# Reading an antibody interface on a Sphingopyxis autotransporter protein

The target is an outer membrane autotransporter barrel domain protein from an unclassified Sphingopyxis, and this sequence may be just one domain of it. The site is helical, spanning Gln35 to Gln60 and Leu68 to Lys89.

Target sequence: MDRLDQIIELQSRFGALKQRAHDYRSNLGQQPEDQGLQLLDTVETVSRDQLDTLEKLKAQIIAGNSFLARFTLWMSNRNAAAMERLMNKAEEDVS

Starting antibody Fv: VH: QVQLVQSGAEVKKPGASVKVSCETSGYNIKYYAISWVRQAPGHGLEWMGWISPFLDEINYAQKLQGRVTMTTDTSTSTAYMELRSLRSDDTAVYYCARPYHFFGNLAYWGQGTLVTVSS VL: DIQMTQSPSSVSASVGDRVTITCRASQGIINYLAWFQHKPGKAPKLLIYAASKLHSGVPSRFSGSGSGTDFTLTISSLQPEDFATYYCQQYFGLPWTFGQGTRLEIK

This is the structural model for those sequences.
């Protein structure tokens, strides 16, 4: 289905963001209270939470309940784009 | 450490305006939204609106639309909330707050600013 | 607007008791729910976000559960410092809204 394909794409994007933030943080070590580390933590946390939400949404669509899907997908697309931008800024600002 | 430090208490007459400041430190203000939340005496918490410089978005609670303005000044790392045409039921403690992550979970709060509106 | 209704309005309990506070949303909010503790003269303190995720530095006696419209905050063994008013808050849709609060009093 078109909506299930969108969920799979969003899960790929948030999975990549989560891994990108995790790997970049690992290469820099851990420095609490670094502003760039705060941005990386935000990308990783939001991405993890969105993956959880998208799994719940997938189950709803498979069960035939699609009422919340359009709004939730719109929000998730907006969040993915925002986190991709934030990840780019974090990589620029951490050095 | 993320800190939000607000301006001091204010006493205003009905019809006046108030502008509360929220000076931020320990992070870059341009990447995180600031929400404003108030609590009238004897009442619960009320979300007033938020401003996100990163998303270039401002959203006000509908009941305050037309009376409130939220701004940021990135050069001073300060957020502002201005409430105009004050009424006695605007008497409240006003808080600025920032989410732990990008949306919703307001982890960092200012100390609060009491605004008293009385004739 | 999504209304958040808390129950009970107040509760009296003894140190060591298990306390449960509920929050109901007027529409589904998935897991976009936070719990706050508020003591007089202090700013609210975030306890739980995403319905069940414990915020950093919050004691493990606090837990959250639920999804959709019905949510619960549990304090497994009440401590003297837990005397406060507790608020749930939805961040699913604008305007974000809080419950009316539950006042927890120590007997």
């Amino acid at each position: 289905m078109d909506r299930l394909d969108q969920i799979i794409e969003l899960q790929s994007r948030f999975g990549a963001l989560k891994q990108r933030a995790h790997d970049y943080r690992s290469n820099l070590g851990q420095q609490p209270e670094d502003q760039g580390l705060q941005l990386l933590d935000t990308v990783e946390t939001v991405s993890r939470d969105q993956l959880d939400t998208l799994e719940k949404l997938k189950a709803q669509i498979i069960a035939g309940n699609s009422f919340l899907a359009r709004f939730t997908l719109w929000m998730s697309n907006r969040n993915a784009a925002a986190m991709e931008r934030l990840m780019n800024k974090a990589e620029e600002d951490v050095s | 450490q993320v800190q939000l430090v607000q301006s001091g208490a204010e006493v205003k007459k009905p019809g006046a305006s108030v502008k509360v400041s929220c000076e931020t430190s320990g992070y870059n203000i341009k990447y995180y939204a600031i929400s404003w939340v108030r609590q009238a005496p004897g009442h619960g918490l009320e979300w007033m609106g938020w401003i996100s410089p990163f998303l270039d978005e401002i959203n006000y609670a509908q009941k305050l639309q037309g009376r409130v303005t939220m701004t940021t000044d990135t050069s001073t790392s300060t957020a502002y909330m201005e409430l105009r045409s004050l009424r006695s039921d605007d008497t409240a403690v006003y808080y600025c707050a920032r989410p732990y992550h990008f949306f919703g979970n307001l982890a960092y709060w200012g100390q609060g600013t009491l605004v008293t509106v009385s004739s | 607007d999504i209304q958040m209704t808390q129950s009970p309005s107040s509760v009296s309990a003894s140190v060591g008791d298990r306390v449960t506070i509920t929050c109901r949303a007027s529409q589904g909010i998935i897991n976009y729910l936070a719990w706050f503790q508020h003591k007089p003269g202090k700013a609210p303190k975030l306890l739980i976000y995403a319905a069940s995720k414990l915020h950093s530095g919050v004691p493990s006696r606090f837990s959250g559960s639920g999804s959709g419209t019905d949510f619960t905050l549990t304090i497994s063994s009440l401590q003297p410092e837990d005397f406060a008013t507790y608020y749930c808050q939805q961040y699913f849709g604008l305007p974000w809204t809080f419950g009316q609060g539950t006042r927890l009093e120590i007997k």

All structures and outcomes here come from a predictive model, not from experiment, and real binding may differ. Numbering is sequential along each chain. Binder residues carry VH or VL, and all others belong to the target. Each variant is compared with the parent, the best design so far.

## The first loops and their neighbours

VH Tyr27, in CDR-H1, only brushes target Gln35 and Gln38. What happens if it becomes Thr?

Prediction: The variant ranks far lower, and the model cannot place it with confidence. Such light contacts do not explain so large a loss.

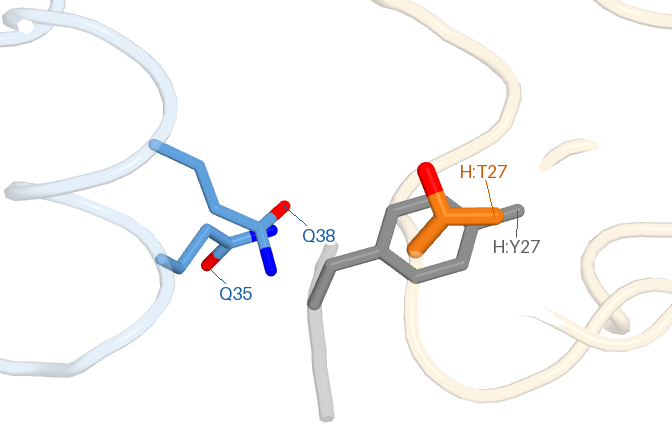
VH Tyr27 to Thr near target Gln35 and Gln38, with the old side chain gray, the new one orange and target residues blue. Dashes in these pictures mark polar contacts in a single prediction; the discussion ignores those that don't recur across predictions.

VL Tyr32, in CDR-L1, hydrogen bonds to target Gln50 and rests against Met75. How does Trp compare?

Prediction: The ranking is about the same, so the parent stays. Trp keeps the Met75 contact and hydrogen bonds to Thr53 instead. Either aromatic donor seems to suit this partly polar surface.

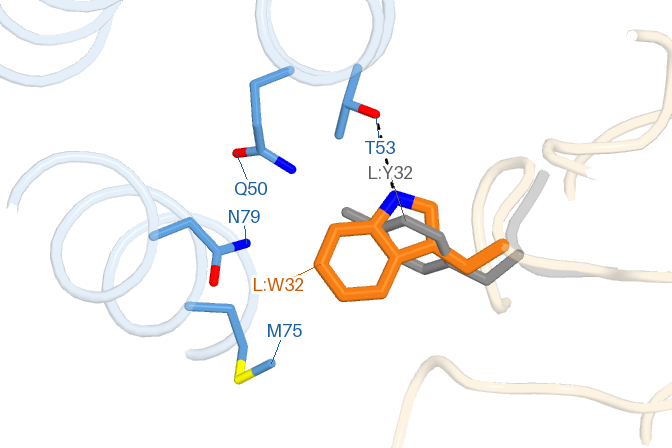
VL Tyr32 to Trp, with target Gln50, Thr53, Met75 and Asn79.

VH Tyr31 lies against target Leu39, Leu86 and Lys89 and hydrogen bonds to Asp93. VH Asn28 grazes Gln35, and VH Leu55 grazes Arg78, Ala82 and Arg85. What do VH Asn28 to Leu, Tyr31 to Ala and Leu55 to Gln do together?

Prediction: This variant comes out far behind, with no reliable placement. Ala is too small to cover the leucines, a plausible cause, but the substitutions cannot be judged separately.

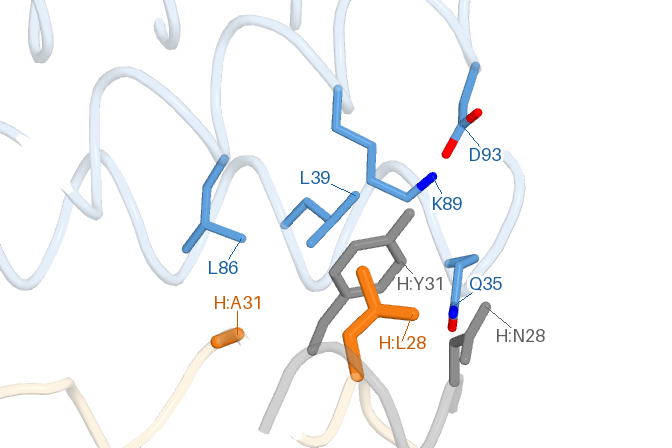
VH Tyr31 to Ala and Asn28 to Leu, with target Gln35, Leu39, Leu86, Lys89 and Asp93.

## CDR-H2 and the light chain loops

VH Leu55 sits loosely beside target Arg78, Ala82 and Arg85. How does VH Leu55 to Glu fare?

Prediction: It ranks worse. Glu leans on Arg78 and makes a backbone hydrogen bond with it, but no salt bridge. The binder shifts, gaining contacts with Trp74, Met75 and Ala82, while VH Tyr31 loses Leu39, Lys89 and Asp93. That trade may be the cost.

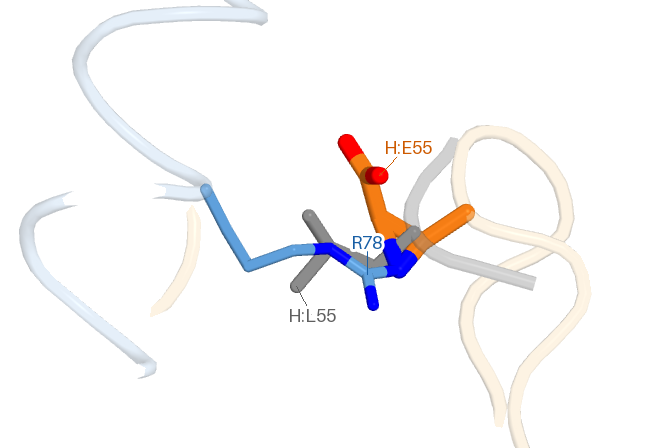
VH Leu55 to Glu beside target Arg78, with the old binder laid onto the new pose.

Neither VH Pro53, in CDR-H2, nor VL Ser52, in CDR-L2, has a lasting contact with the target. What follows from VH Pro53 to Ile with VL Ser52 to Asp?

Prediction: The pair ranks higher and becomes the parent. Neither new residue makes steady contact. VH Phe54 gains target Ala82, while VH Tyr31 loses its bond to Asp93 and VL Lys53 its salt bridge to Asp49. The contacts leave the gain unexplained, though a change in loop shape is possible.

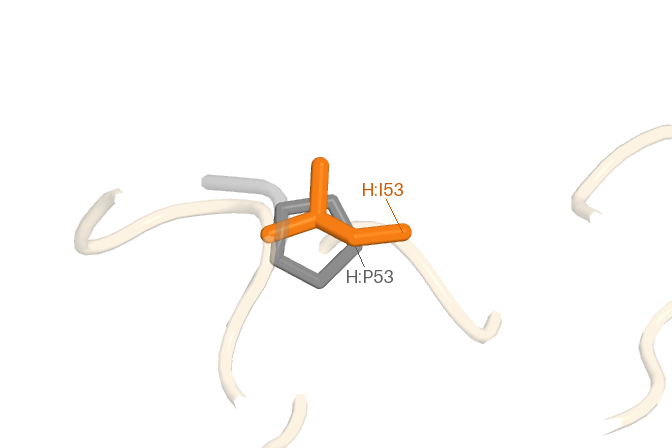
VH Pro53 to Ile, with no target residue near enough to draw.

VL Phe92, in CDR-L3, sits against target Leu68 and Phe71. What does the added hydroxyl of Tyr do?

Prediction: The variant comes out ahead, and Tyr is carried forward. It keeps the ring's contacts, adds Met75, and hydrogen bonds to Thr72 and the Leu68 backbone. VL Ile30 also reaches Leu68, although VL Asp52 now lies near the like-charged target Asp52. Tyr probably suits a hydrophobic patch with polar partners along its edge.

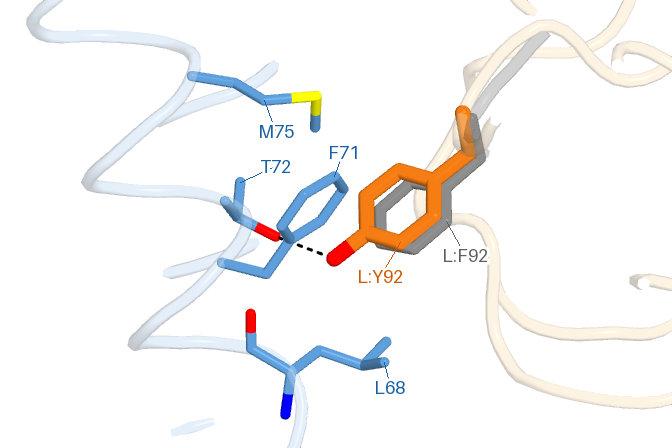
VL Phe92 to Tyr, with target Leu68, Phe71, Thr72 and Met75.

## CDR-H3 and the surrounding aromatics

VH Phe103, in CDR-H3, presses on target Asn79, while VL Pro95 has no stable contact. Where do VH Phe103 to Gln and VL Pro95 to Ser leave the design?

Prediction: Roughly level with the parent, which stays. Gln hydrogen bonds to Asn79, and Ser stays clear of the target. VL Tyr32 loses Met75, VL Tyr92 loses its bond to the Leu68 backbone, and the like-charge pairing disappears. Gains and losses may cancel.

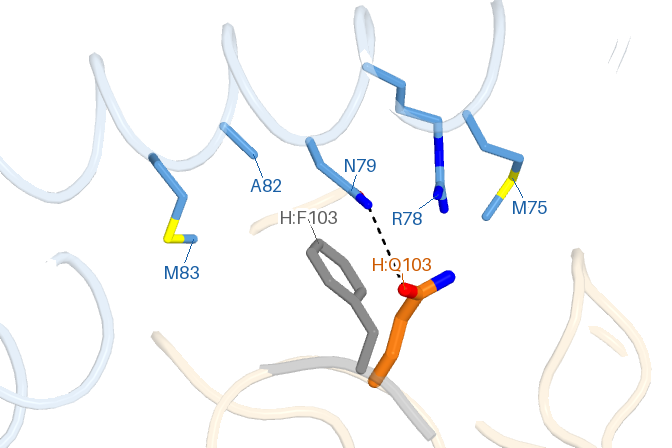
VH Phe103 to Gln, with target Met75, Arg78, Asn79, Ala82 and Met83.

VH Tyr32 lies on target Leu39 and Thr42, hydrogen bonding to Thr42 and the Gln38 backbone. VH Asp56 has no steady partner, and VH Phe103 meets Asn79. What about VH Tyr32 to Phe, Asp56 to Gly and Phe103 to Gln?

Prediction: The ranking hardly moves, and nothing is kept. The new Phe retains only Leu39, Gly makes no steady contact, and Gln bonds to Asn79. The VH Tyr32 hydroxyl looks dispensable, unless the other substitutions make up for it.

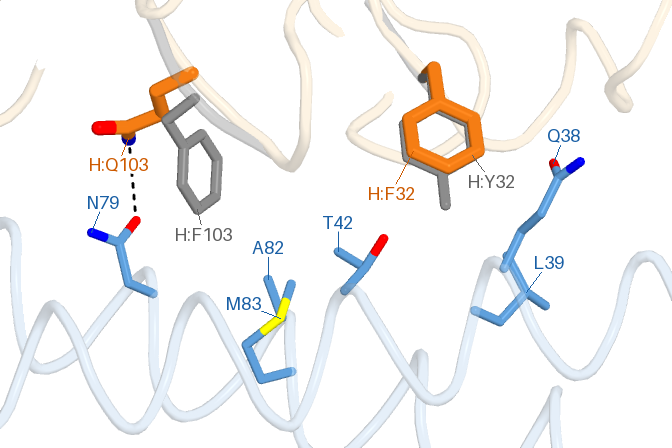
VH Tyr32 to Phe and Phe103 to Gln, with target Gln38, Leu39, Thr42, Asn79, Ala82 and Met83.

VH Tyr31 covers target Leu39, Leu86 and Lys89, and VH Tyr32 engages Gln38, Leu39 and Thr42. VL Tyr49, in the framework, skims Arg48 and Asp49. What if both VH tyrosines become His and VL Tyr49 becomes Trp?

Prediction: The result ranks far worse, and its position on the target is uncertain. Smaller, more polar His rings may cover the leucines poorly, though the bulky Trp could also contribute.

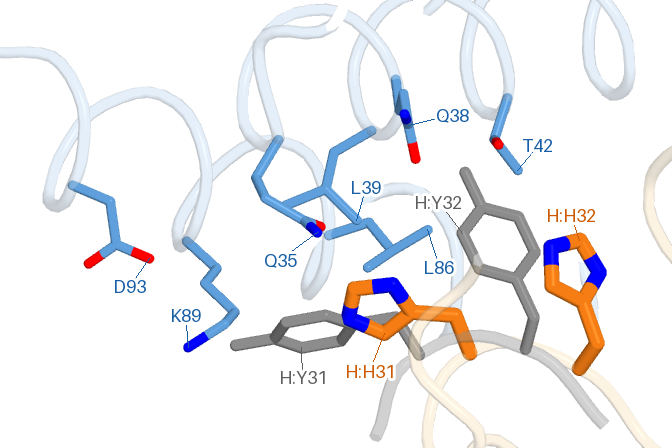
VH Tyr31 to His and Tyr32 to His, with target Gln35, Gln38, Leu39, Thr42, Leu86, Lys89 and Asp93.

The parent still has VH Phe103 against target Asn79. What does VH Phe103 to Gln do alone?

Prediction: It makes no real difference, and the parent is unchanged. Here Gln merely brushes Arg78 and Asn79. Its hydrogen bond is therefore not a consistent feature, and the ring does not appear necessary.

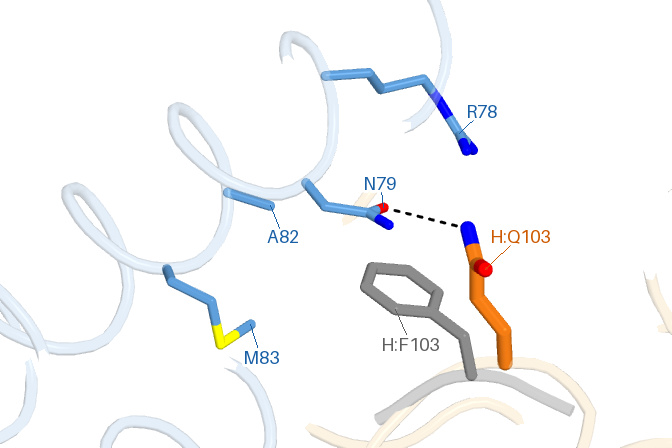
VH Phe103 to Gln, with target Arg78, Asn79, Ala82 and Met83.

VH Phe54 rests on target Ala82, Arg85 and Leu86, with a backbone hydrogen bond to Arg85. VL Gly28 grazes Leu68, and VL Tyr92 engages Leu68, Phe71, Thr72 and Met75. How do VH Phe54 to Tyr, VL Gly28 to Asp and VL Tyr92 to Lys fare?

Prediction: They rank far lower, yielding no dependable complex. Removing a ring and putting charges beside the hydrophobic Leu68 patch is a likely problem, but the added hydroxyl at VH 54 cannot be ruled out.

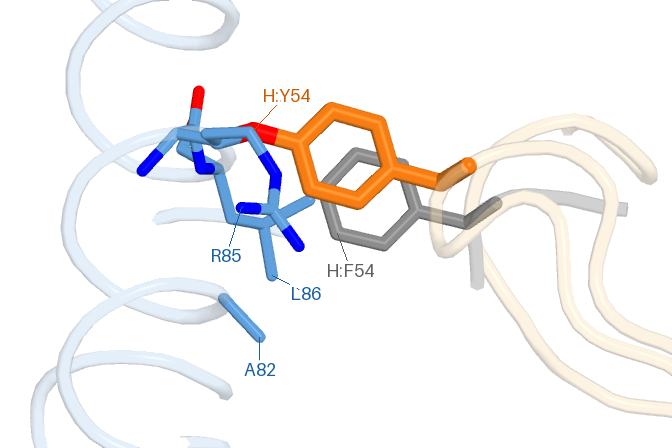
VH Phe54 to Tyr, with target Ala82, Arg85 and Leu86.

VH Gly26 hydrogen bonds through its backbone to target Gln38, and VH Phe103 contacts Asn79. What comes of VH Gly26 to Leu with Phe103 to Val?

Prediction: The variant falls far behind. Neither new residue holds a contact. VH Tyr27 gains Gln35, Gln38 and Leu39, but VH Tyr32 loses its Gln38 bond and its packing against Thr42, and VL Asn31 loses Lys56. Gly permits backbone angles that Leu resists, so CDR-H1 may be reshaped, though Val could share the blame.

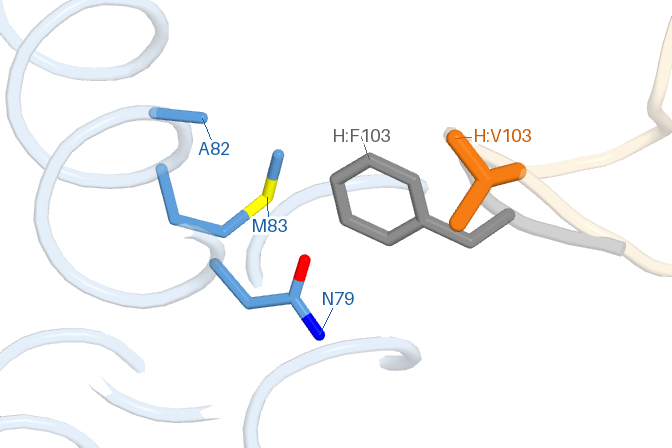
VH Phe103 to Val, with target Asn79, Ala82 and Met83.

## Around the charged residues

VH Ser52, in CDR-H2, has no persistent target contact. What is the effect of VH Ser52 to Asp?

Prediction: It ranks lower. Asp finds no steady partner. VH Leu55 gains target Ala82 and VH Phe103 gains Met75, but VL Tyr92 loses its packing with Leu68 and Met75. The cost seems indirect, perhaps through loosening of the light chain's fit.

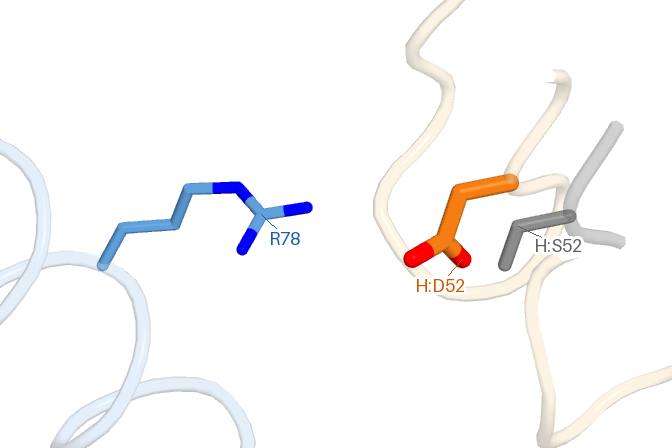
VH Ser52 to Asp near target Arg78.

VH Tyr100 just reaches target Asp41, VH Phe103 lies on Asn79, and VL Tyr49 skims Arg48 and Asp49. What happens with VH Tyr100 to Lys, VH Phe103 to Gln and VL Tyr49 to Arg?

Prediction: This combination ranks better, and all of it passes into the new parent. Arg forms a salt bridge with Asp49. Lys lightly contacts Asp41 and Thr42, Gln grazes Asn79, and VH His101 now rests on Asp41. Since Gln alone changed little, the gain probably comes from positive charge facing the aspartates, although neither Lys nor Arg is tested separately.

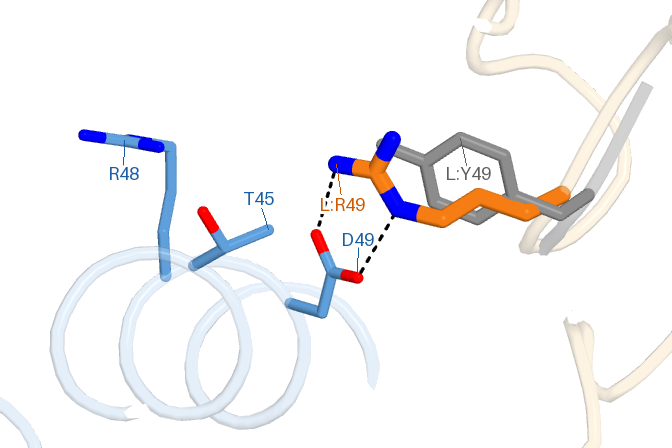
VL Tyr49 to Arg, with target Thr45, Arg48 and Asp49.

## Back to CDR-H1 and CDR-L1

VH Tyr31 still spans target Leu39, Leu86 and Lys89. How does Glu do in its place?

Prediction: It comes out far behind, and the model finds no trustworthy arrangement. Glu could in principle pair with Lys89, but it offers the leucines a charge in place of a broad ring. This single substitution shows that the position matters in its own right.

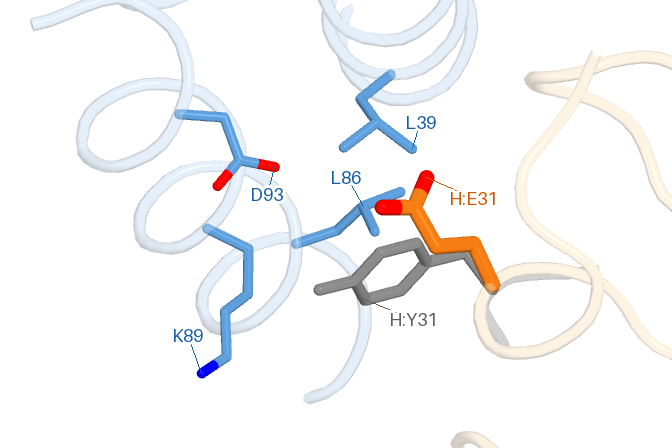
VH Tyr31 to Glu, laid onto the parent's pose, with target Leu39, Leu86, Lys89 and Asp93.

VH Arg98, in CDR-H3, hydrogen bonds to target Gln38. What if it becomes Gly while VH Tyr31, over the same leucines and Lys89, becomes Asp?

Prediction: The pair ranks far worse, without a credible placement. Losing the ring may be enough, as with Glu, so the importance of VH Arg98 remains unknown.

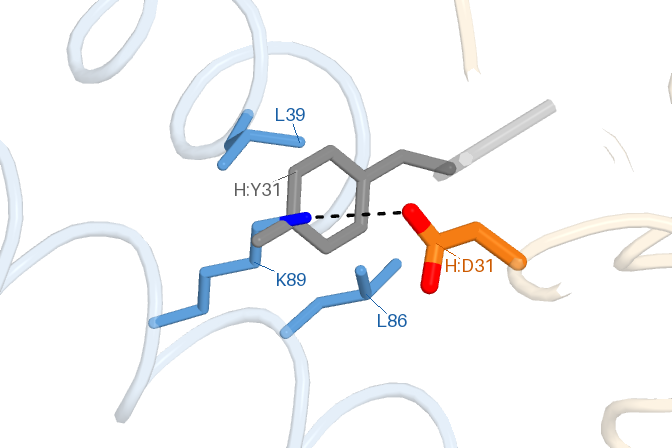
VH Tyr31 to Asp, with target Leu39, Leu86 and Lys89.

VL Ile30 nestles against target Lys56, Leu57, Leu68 and Thr72. VL Asn31 hydrogen bonds to Thr53 and touches Lys56. What happens when both become Ser?

Prediction: The design ranks far lower. Neither Ser keeps a steady contact, and the binder shifts. Ser is probably too short to replace the hydrophobic bulk of Ile or the reach of Asn, though their shares cannot be separated.

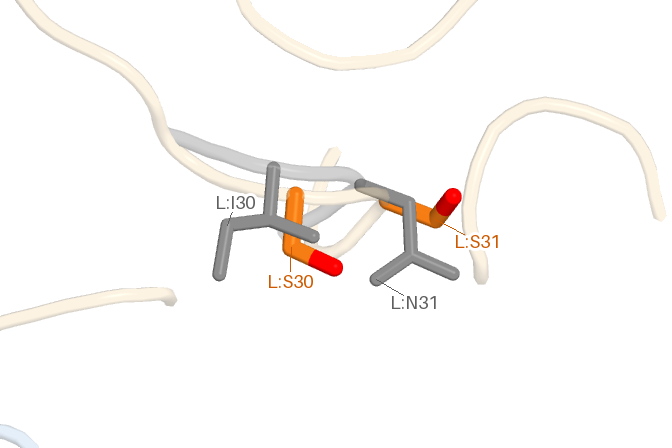
VL Ile30 to Ser and Asn31 to Ser, with the old binder laid onto the new pose and no target residue near enough to draw.

VH Tyr27 still only brushes target Gln35 and Gln38. How does VH Tyr27 to Val compare?

Prediction: It ranks about even, and the parent stays. Val settles against Gln38, and VH Asn28 and Tyr31 reach Gln35, while VH Gly26 loses its Gln38 bond. Val resembles Thr in shape, so their different outcomes suggest that this position needs nonpolar character more than size. They are made on different parents, however.

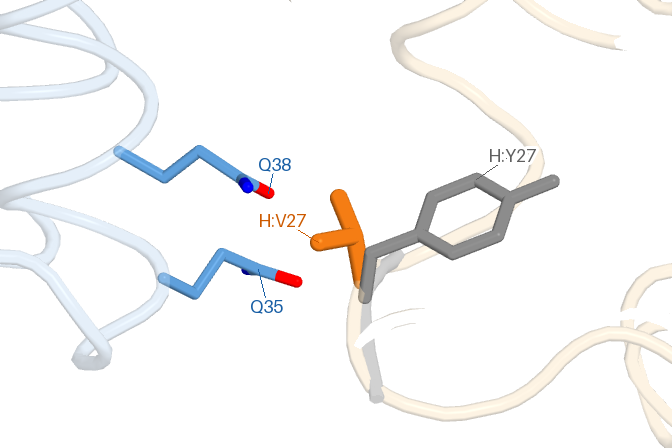
VH Tyr27 to Val, with target Gln35 and Gln38.

## What the target wants

The best design ranks far higher than the start, with a confidently predicted interface. It carries VH Pro53 to Ile, Tyr100 to Lys and Phe103 to Gln, and VL Tyr49 to Arg, Ser52 to Asp and Phe92 to Tyr.

Final design: VH: QVQLVQSGAEVKKPGASVKVSCETSGYNIKYYAISWVRQAPGHGLEWMGWISIFLDEINYAQKLQGRVTMTTDTSTSTAYMELRSLRSDDTAVYYCARPKHFQGNLAYWGQGTLVTVSS VL: DIQMTQSPSSVSASVGDRVTITCRASQGIINYLAWFQHKPGKAPKLLIRAADKLHSGVPSRFSGSGSGTDFTLTISSLQPEDFATYYCQQYYGLPWTFGQGTRLEIK

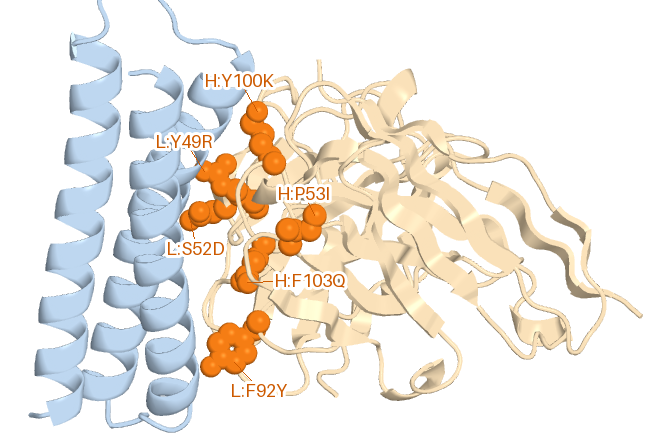
The final complex, with the target pale blue, the binder pale orange and side chains that differ from the start as orange spheres.

The predictions favor covering the target's hydrophobic patches with large side chains. VH Tyr31 over Leu39 and Leu86 is the clearest case, since every variant replacing it ranks far lower. VL Tyr92 suits Leu68 and Phe71 while bonding to Thr72, with VL Ile30 and Asn31 alongside. VH Phe54 and Phe102 cover the surface around Ala82, Met83 and Leu86, although their individual importance is untested.

Charge appears useful where it has a partner. VL Arg49 pairs with target Asp49, VL Lys53 with Asp52 and VH Glu57 with Arg78, while VH Lys100 lies near Asp41. There is room for Tyr or Trp at VL 32, Phe or Gln at VH 103, Tyr or Val at VH 27, and probably Tyr or Phe at VH 32.

The predictions argue against acids at VH 31, 52 and 55 and against Thr at VH 27. With less certainty, because these substitutions come in groups, they also favor keeping VH Gly26, leaving the CDR-L1 side chains at full size, and keeping charge away from the target's Leu68 patch.